# Side-chain requirements of a minibinder against a DUF5611 domain-containing protein

The binding site on this DUF5611 domain-containing protein poses a mixed chemical problem. Aromatic and aliphatic side chains share the surface with arginines, lysines, glutamates and exposed backbone. A binder must cover the nonpolar groups while compensating the polar ones for the water they lose.

The target sequence is: MARDYPVKKGIDISLEAIATKCREFSGDVKVSQKSVTLAIPGIKRLEISINGKNLAIETENDTDFKDFAQTIKIYNNLVESITGYSSKERKKKFGKI

The starting minibinder, of 81 residues, is: QAAAAADEKQFEQQQQQAFQRMQKMMEEMERQLSVDQMEREYERFAKKNFTSDDQEELGEMFFMNFLERVIKRMKKKKKQQ

The binder meets the target through its first and third helices. Each mutant is made from, and compared with, the best design so far, called the incumbent. All structures and effects come from computation, not from experiment. Changes always refer to the binder, and target residues are identified as such.

## 1. p.Gln23Tyr, p.Asp54Asn and p.Phe62His

The predicted verdict on p.Gln23Tyr with p.Asp54Asn and p.Phe62His is detrimental. In the incumbent, Gln23 of helix 1 hydrogen-bonds to target Lys66 and the Thr63 backbone. On helix 3, Asp54 hydrogen-bonds to target Asn76 and Ser87, while Phe62 rests against target Asn61 and Phe68. The mutant cannot be placed reliably, so the effects of added bulk, lost charge and a more polar ring remain unresolved.

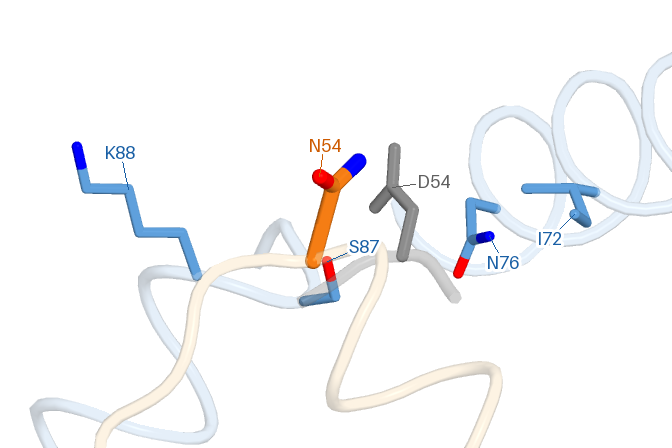
The p.Asp54Asn change on the incumbent's pose, with the old side chain gray, the new one orange, and target Ile72, Asn76, Ser87 and Lys88 blue. Throughout, dashed lines are the polar contacts of just the one model drawn; the discussion ignores those that don't recur across predictions.

## 2. p.Gln23Asp, p.Glu60Asp and p.Glu68Trp

With p.Gln23Asp, p.Glu60Asp and p.Glu68Trp, predicted binding goes down sharply. Besides the hydrogen bonds of Gln23, these changes put helix 3 contacts at risk: the salt bridge from Glu60 to target Arg3, and the hydrogen bond from Glu68 to the backbone of target Met1. No dependable complex emerges to show which matters most.

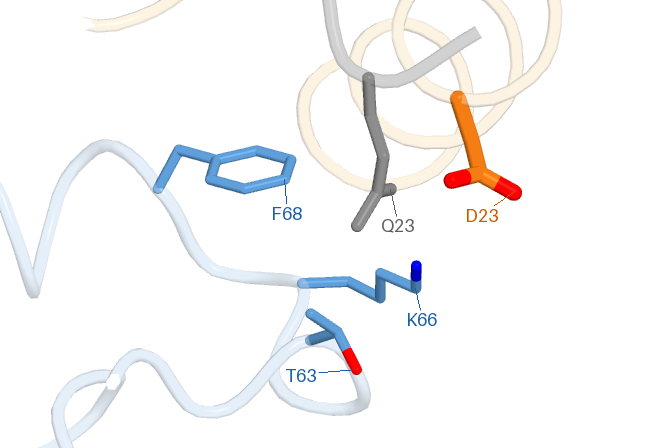
The p.Gln23Asp change on the incumbent's pose, beside target Thr63, Lys66 and Phe68.

## 3. p.Asp53Pro

Provided p.Asp53Pro is present, the binder's hold is expected to tighten. Asp53, early in helix 3, lies against target Ser87 and Lys88 and pairs with target Lys91. Proline gives up the salt bridge but touches the same residues. Its ring restricts the backbone in a way that often suits the start of a helix, which may explain the gain. The change is carried forward.

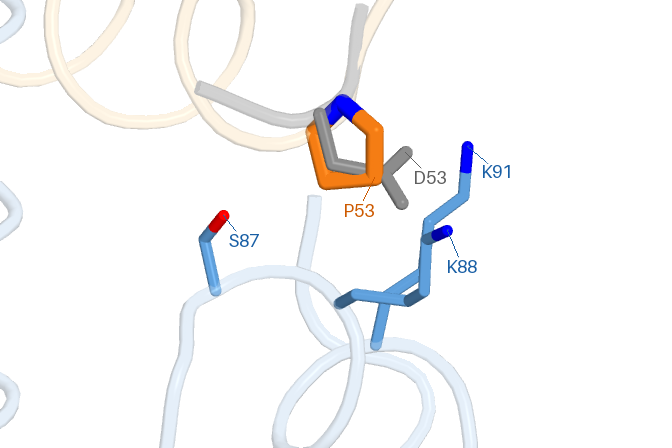
The p.Asp53Pro change beside target Ser87, Lys88 and Lys91.

## 4. p.Glu57Asp

The p.Glu57Asp change leaves the design a much weaker binder in prediction. Glu57, on helix 3, contacts target Arg3 and Ser87 and forms a salt bridge with target Arg90. Aspartate keeps the charge but is one methylene shorter. Reach therefore seems to matter, although the mutant's placement is too uncertain to confirm it.

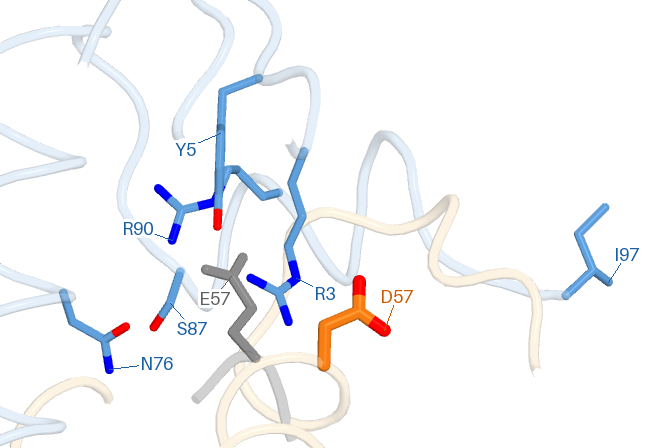
The p.Glu57Asp change on the incumbent's pose, near target Arg3, Tyr5, Ser87 and Arg90.

## 5. p.Leu58Tyr

The p.Leu58Tyr mutant is expected to bind more strongly than the incumbent. Leucine and tyrosine at this helix 3 position both nestle against target Thr71, Ile72 and Tyr75. The broader ring probably covers this largely nonpolar patch better, enough to outweigh the lost contacts of Gln16 with target Asp67 and of Phe62 with target Asn61. Tyr58 joins Pro53 in the incumbent.

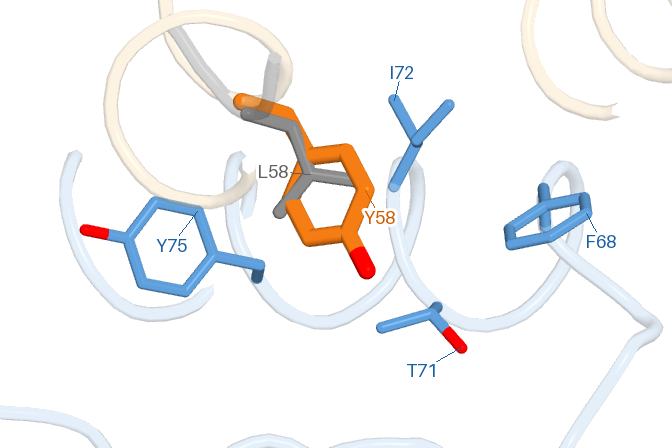
The p.Leu58Tyr change beside target Phe68, Thr71, Ile72 and Tyr75.

## 6. p.Asp54Arg, p.Glu56Asp and p.Arg69Lys

Together, p.Asp54Arg, p.Glu56Asp and p.Arg69Lys, all on helix 3, are computed to be detrimental. Arg54 loses the hydrogen bonds to target Asn76 and Ser87, and the shorter Asp56 loses the salt bridge to target Lys91. Position 69 is marginal with either residue. The binder shifts, bringing Asp7 into a salt bridge with target Lys88 and Phe11 against target Ser87 and Lys88, while Gln16 loses its hydrogen bonds to the target backbone. The new contacts apparently fail to repay the losses.

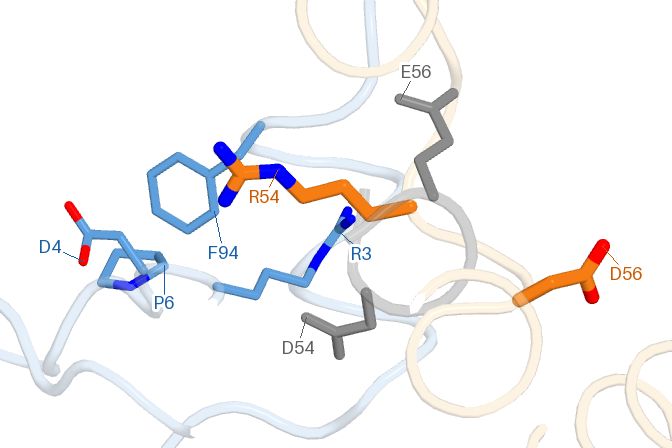
The p.Asp54Arg and p.Glu56Asp changes, with the old binder laid onto the new pose, near target Arg3, Asp4, Pro6 and Phe94.

## 7. p.Glu68Arg

With p.Glu68Arg, modelled binding falls steeply. Glu68 touches target Met1 and hydrogen-bonds to its backbone, but sits near the like charge of target Glu58. Arginine could relieve that repulsion, yet cannot replace glutamate as a hydrogen-bond acceptor. That loss may contribute, though there is no trustworthy structure of the mutant to settle the cause.

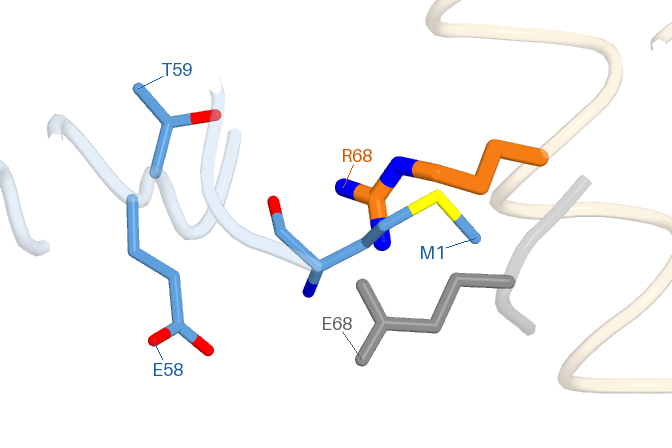
The p.Glu68Arg change on the incumbent's pose, beside target Met1, Glu58 and Thr59.

## 8. p.Gln16Glu, p.Glu57Ile and p.Glu60Asp

When p.Gln16Glu, p.Glu57Ile and p.Glu60Asp are present, the predicted hold loosens greatly. Gln16, on helix 1, hydrogen-bonds to the backbone of target Lys66, Phe68 and Ala69, while Glu57 and Glu60 pair with target Arg90 and Arg3 respectively. The mutant has no well-defined binding mode. It removes an amide donor, deletes one of those carboxylates and draws back the other, any of which could be costly.

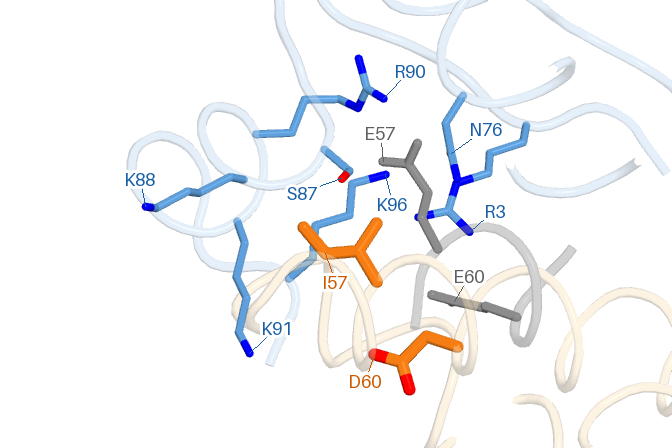
The p.Glu57Ile and p.Glu60Asp changes on the incumbent's pose, near target Arg3, Ser87 and Arg90.

## 9. p.Met61Ile, p.Asn65Ile and p.Arg69Lys

Combining p.Met61Ile, p.Asn65Ile and p.Arg69Lys leaves a far weaker predicted binder. On helix 3, Met61 leans on target Thr59 and Tyr75, Asn65 hydrogen-bonds to the backbone of target Thr59, and Arg69 only grazes target Thr63. Branched, nonpolar isoleucines may fit poorly against this target strand, and Ile65 has no side-chain hydrogen bond to offer. The new contacts cannot be assigned with confidence.

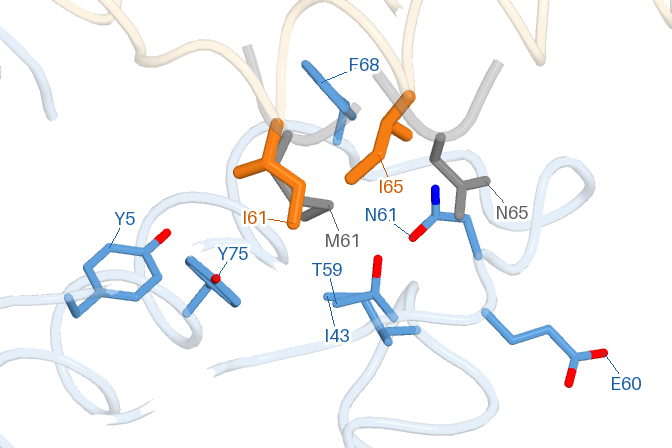
The p.Met61Ile and p.Asn65Ile changes near target Thr59, Glu60, Asn61 and Tyr75.

## 10. p.Glu60Asp

The p.Glu60Asp mutant is expected to bind much more weakly than the incumbent. Its geometry is uncertain, but the shorter acid plausibly struggles to maintain the salt bridge with target Arg3. This change alone could account for mutants 2 and 8, although their other changes are not thereby shown to be harmless.

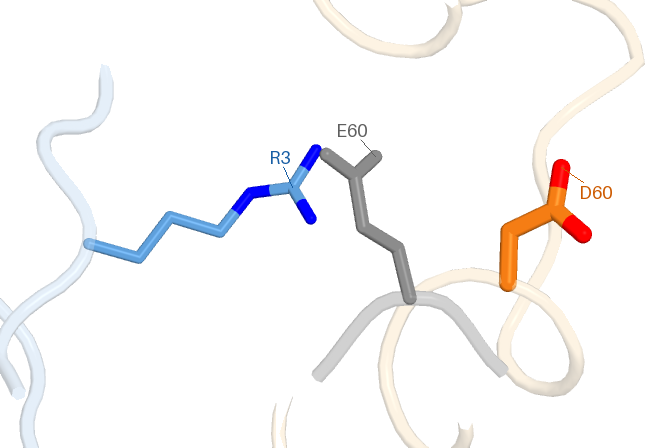
The p.Glu60Asp change on the incumbent's pose, beside target Arg3.

## 11. p.Asn65Asp

The computed verdict on p.Asn65Asp is inconsequential. Aspartate trades the hydrogen bond to the backbone of target Thr59 for one to target Asn61, which the binder's Phe62 also touches again. The exchange appears roughly even, and the incumbent keeps Asn65.

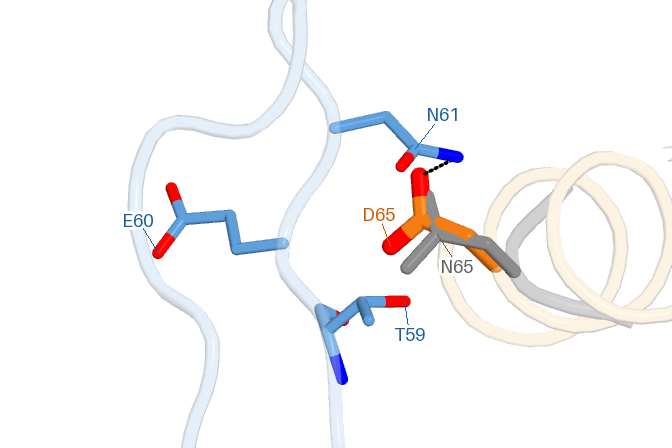
The p.Asn65Asp change beside target Thr59, Glu60 and Asn61.

## 12. p.Gln20Ala and p.Phe62Met

With p.Gln20Ala and p.Phe62Met, predicted binding drops a long way. Gln20 on helix 1 and Phe62 on helix 3 both lie against target Phe68. Truncating one and replacing the other's ring with a flexible chain may leave that aromatic residue poorly covered. The mutant yields no reliable arrangement, and neither change is isolated.

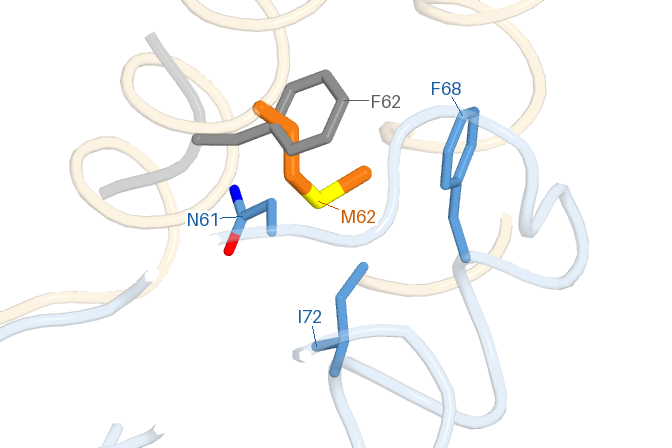
The p.Phe62Met change beside target Asn61, Phe68 and Ile72.

## 13. p.Phe50Glu

Once p.Phe50Glu is present, the binder's hold is expected to loosen severely. Phe50 lies in a loop with no persistent target contact, and the mutant cannot be positioned reliably, so contacts do not explain the result. One possibility is that the ring supports the binder's own fold in a way that a charged side chain cannot.

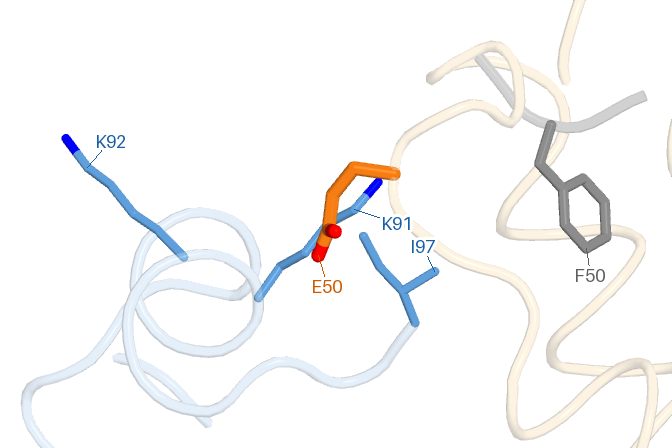
The p.Phe50Glu change on the incumbent's pose, with target Lys91, Lys92 and Ile97.

## 14. p.Asn65Asp and p.Glu68Arg

Pairing p.Asn65Asp with p.Glu68Arg leaves a stronger predicted binder. Asp65 hydrogen-bonds to the backbone of target Asn61, while Arg68 leaves target Met1 and takes over from Asn65 in bonding to the backbone of target Thr59. Arg68 also turns the repulsion with target Glu58 into a salt bridge, despite approaching target Arg45. Elsewhere, Tyr58 gains contact with target Ile43, and Met61 with target Arg3 and Ile57.

On the same incumbent, the first change alone is neutral and the second very harmful, so the gain belongs to the pair. Aspartate may free the target backbone for arginine and balance its charge from a helical turn away. Both are carried forward.

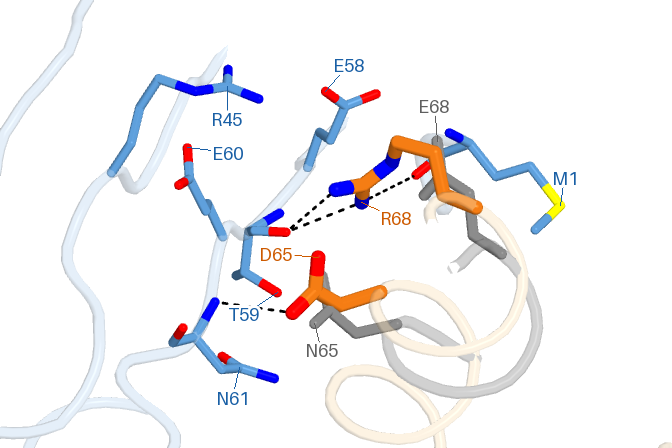
The p.Asn65Asp and p.Glu68Arg changes near target Arg45, Glu58, Thr59 and Asn61.

## 15. p.Glu12Leu and p.Arg68Leu

The mutant carrying p.Glu12Leu and p.Arg68Leu is expected to bind on par with the incumbent. On helix 1, Leu12 only brushes target Ala69, where Glu12 sits more firmly. Leu68 gives up arginine's salt bridge and hydrogen bond, while Tyr58 and Phe62 lose touch with target Ile43 and Phe68 respectively. Relief from the charge of target Arg45 and a new salt bridge from Arg69 to target Glu60 may compensate. Neither change is retained.

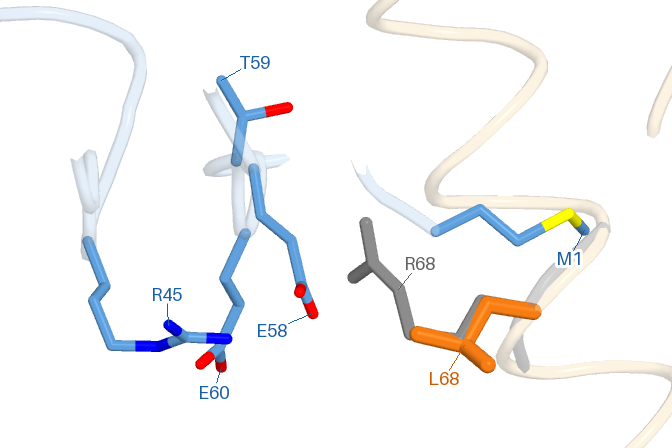
The p.Arg68Leu change near target Met1, Arg45, Glu58 and Thr59.

## 16. p.Glu57Leu

The predicted verdict on p.Glu57Leu is strongly detrimental. Glu57 now forms salt bridges with target Arg3 and Arg90 and touches target Tyr5, Ser87 and Ile97. Leucine cannot pair with arginine, and no credible complex results. Read alongside the aspartate mutant, this suggests that the position needs both charge and length.

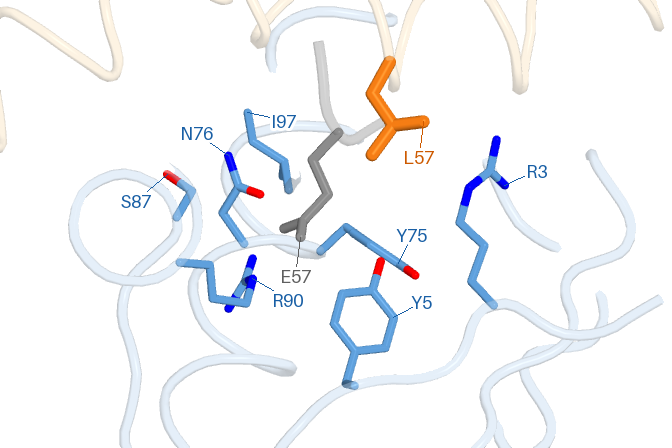
The p.Glu57Leu change near target Arg3, Tyr5, Ser87, Arg90 and Ile97.

## 17. p.Phe19Leu and p.Asp54Thr

With p.Phe19Leu and p.Asp54Thr, computed binding goes down greatly. Phe19, on helix 1, covers target Phe68 and Ile72, which the smaller leucine may do less well. Threonine removes the carboxylate of Asp54 and could disturb its hydrogen bonding around target Asn76 and Ser87. The mutant's orientation is unresolved, and either change could be responsible.

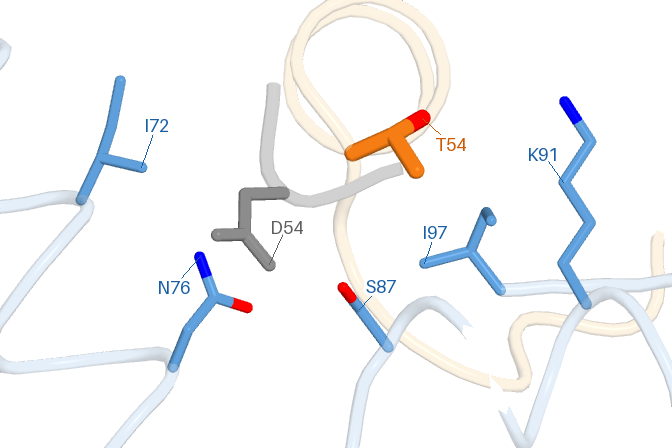
The p.Asp54Thr change on the incumbent's pose, near target Ile72, Asn76 and Ser87.

## 18. p.Gln16Asn, p.Gln20Lys and p.Met61Ala

Provided p.Gln16Asn, p.Gln20Lys and p.Met61Ala are present, the modelled hold tightens. Asn16 keeps hydrogen bonds to the backbone of target Phe68 and Ala69 but not Lys66, and position 20 merely skims target Phe68 before and after. Ala61 gives up methionine's packing against target Arg3, Ile57, Glu58, Thr59 and Tyr75, and its own backbone hydrogen-bonds to target Thr59.

Glu57 also gains a hydrogen bond to target Tyr5, and the binder's Glu60 settles against target Arg3. A smaller residue may let helix 3 sit closer, but no single change can be credited. All three are carried forward.

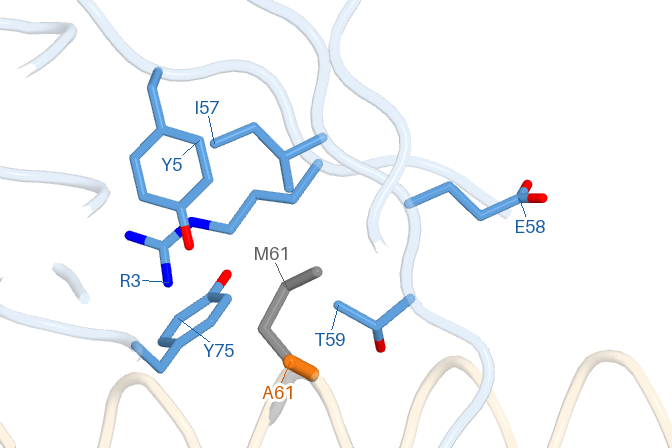
The p.Met61Ala change near target Arg3, Tyr5, Ile57, Thr59 and Tyr75.

## 19. p.Gln15Met, p.Phe50Glu and p.Asp54Glu

Together, p.Gln15Met, p.Phe50Glu and p.Asp54Glu leave a much weaker predicted binder. Gln15, on helix 1, rests on target Ala69 and Ile72, and a longer acid at position 54 may fit poorly beside target Asn76 and Ser87. The mutant's contacts are uncertain. The loop change, very harmful alone in mutant 13, could be sufficient explanation.

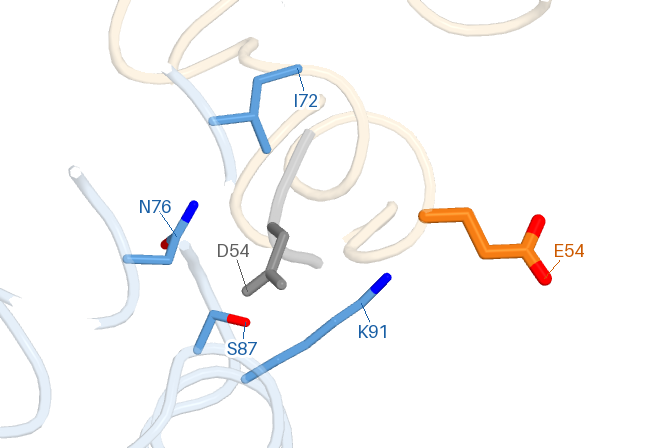
The p.Asp54Glu change on the incumbent's pose, beside target Ile72, Asn76, Ser87 and Lys91.

## What the target asks of a binder

The best design is mutant 18, predicted to bind far better than the start and with a confidently modelled interface. It carries p.Gln16Asn, p.Gln20Lys, p.Asp53Pro, p.Leu58Tyr, p.Met61Ala, p.Asn65Asp and p.Glu68Arg.

Its sequence is: QAAAAADEKQFEQQQNQAFKRMQKMMEEMERQLSVDQMEREYERFAKKNFTSPDQEEYGEAFFMDFLRRVIKRMKKKKKQQ

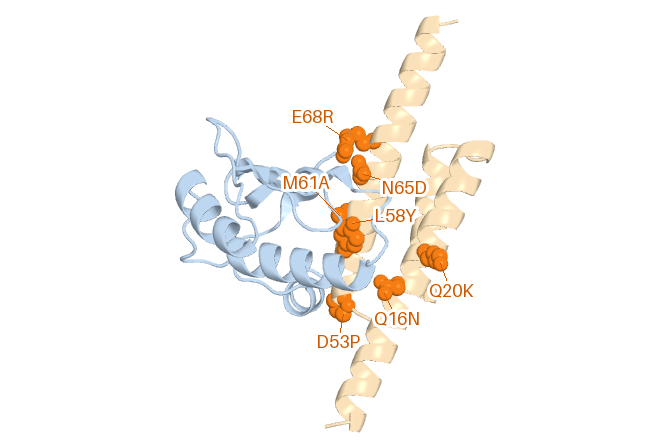
The final complex, with the target pale blue, the binder pale orange and the side chains that differ from the start as orange spheres.

The predictions favor glutamates at binder positions 57 and 60, long enough to reach target Arg3 and, from position 57, target Arg90. They favor proline at 53 and tyrosine at 58, the latter against target Thr71, Ile72 and Tyr75. Single changes support each of these preferences. Evidence from combined changes also supports keeping Phe19 and Phe62 around target Phe68, Asp54 beside target Asn76 and Ser87, and amides at 16 and 23 facing the target backbone.

Along the target strand from Glu58 to Asn61, the favored binder presents Ala61, adopted together with Asn16 and Lys20, and the pair Asp65 and Arg68. The salt bridge from Arg68 seems dispensable, since it is absent from the final model and a mutant with leucine there fares about as well as its parent.

The predictions disfavor shortening either key glutamate, making position 57 nonpolar, introducing Arg68 without Asp65, and replacing Phe50 with glutamate, even though that loop residue makes no lasting contact with the target.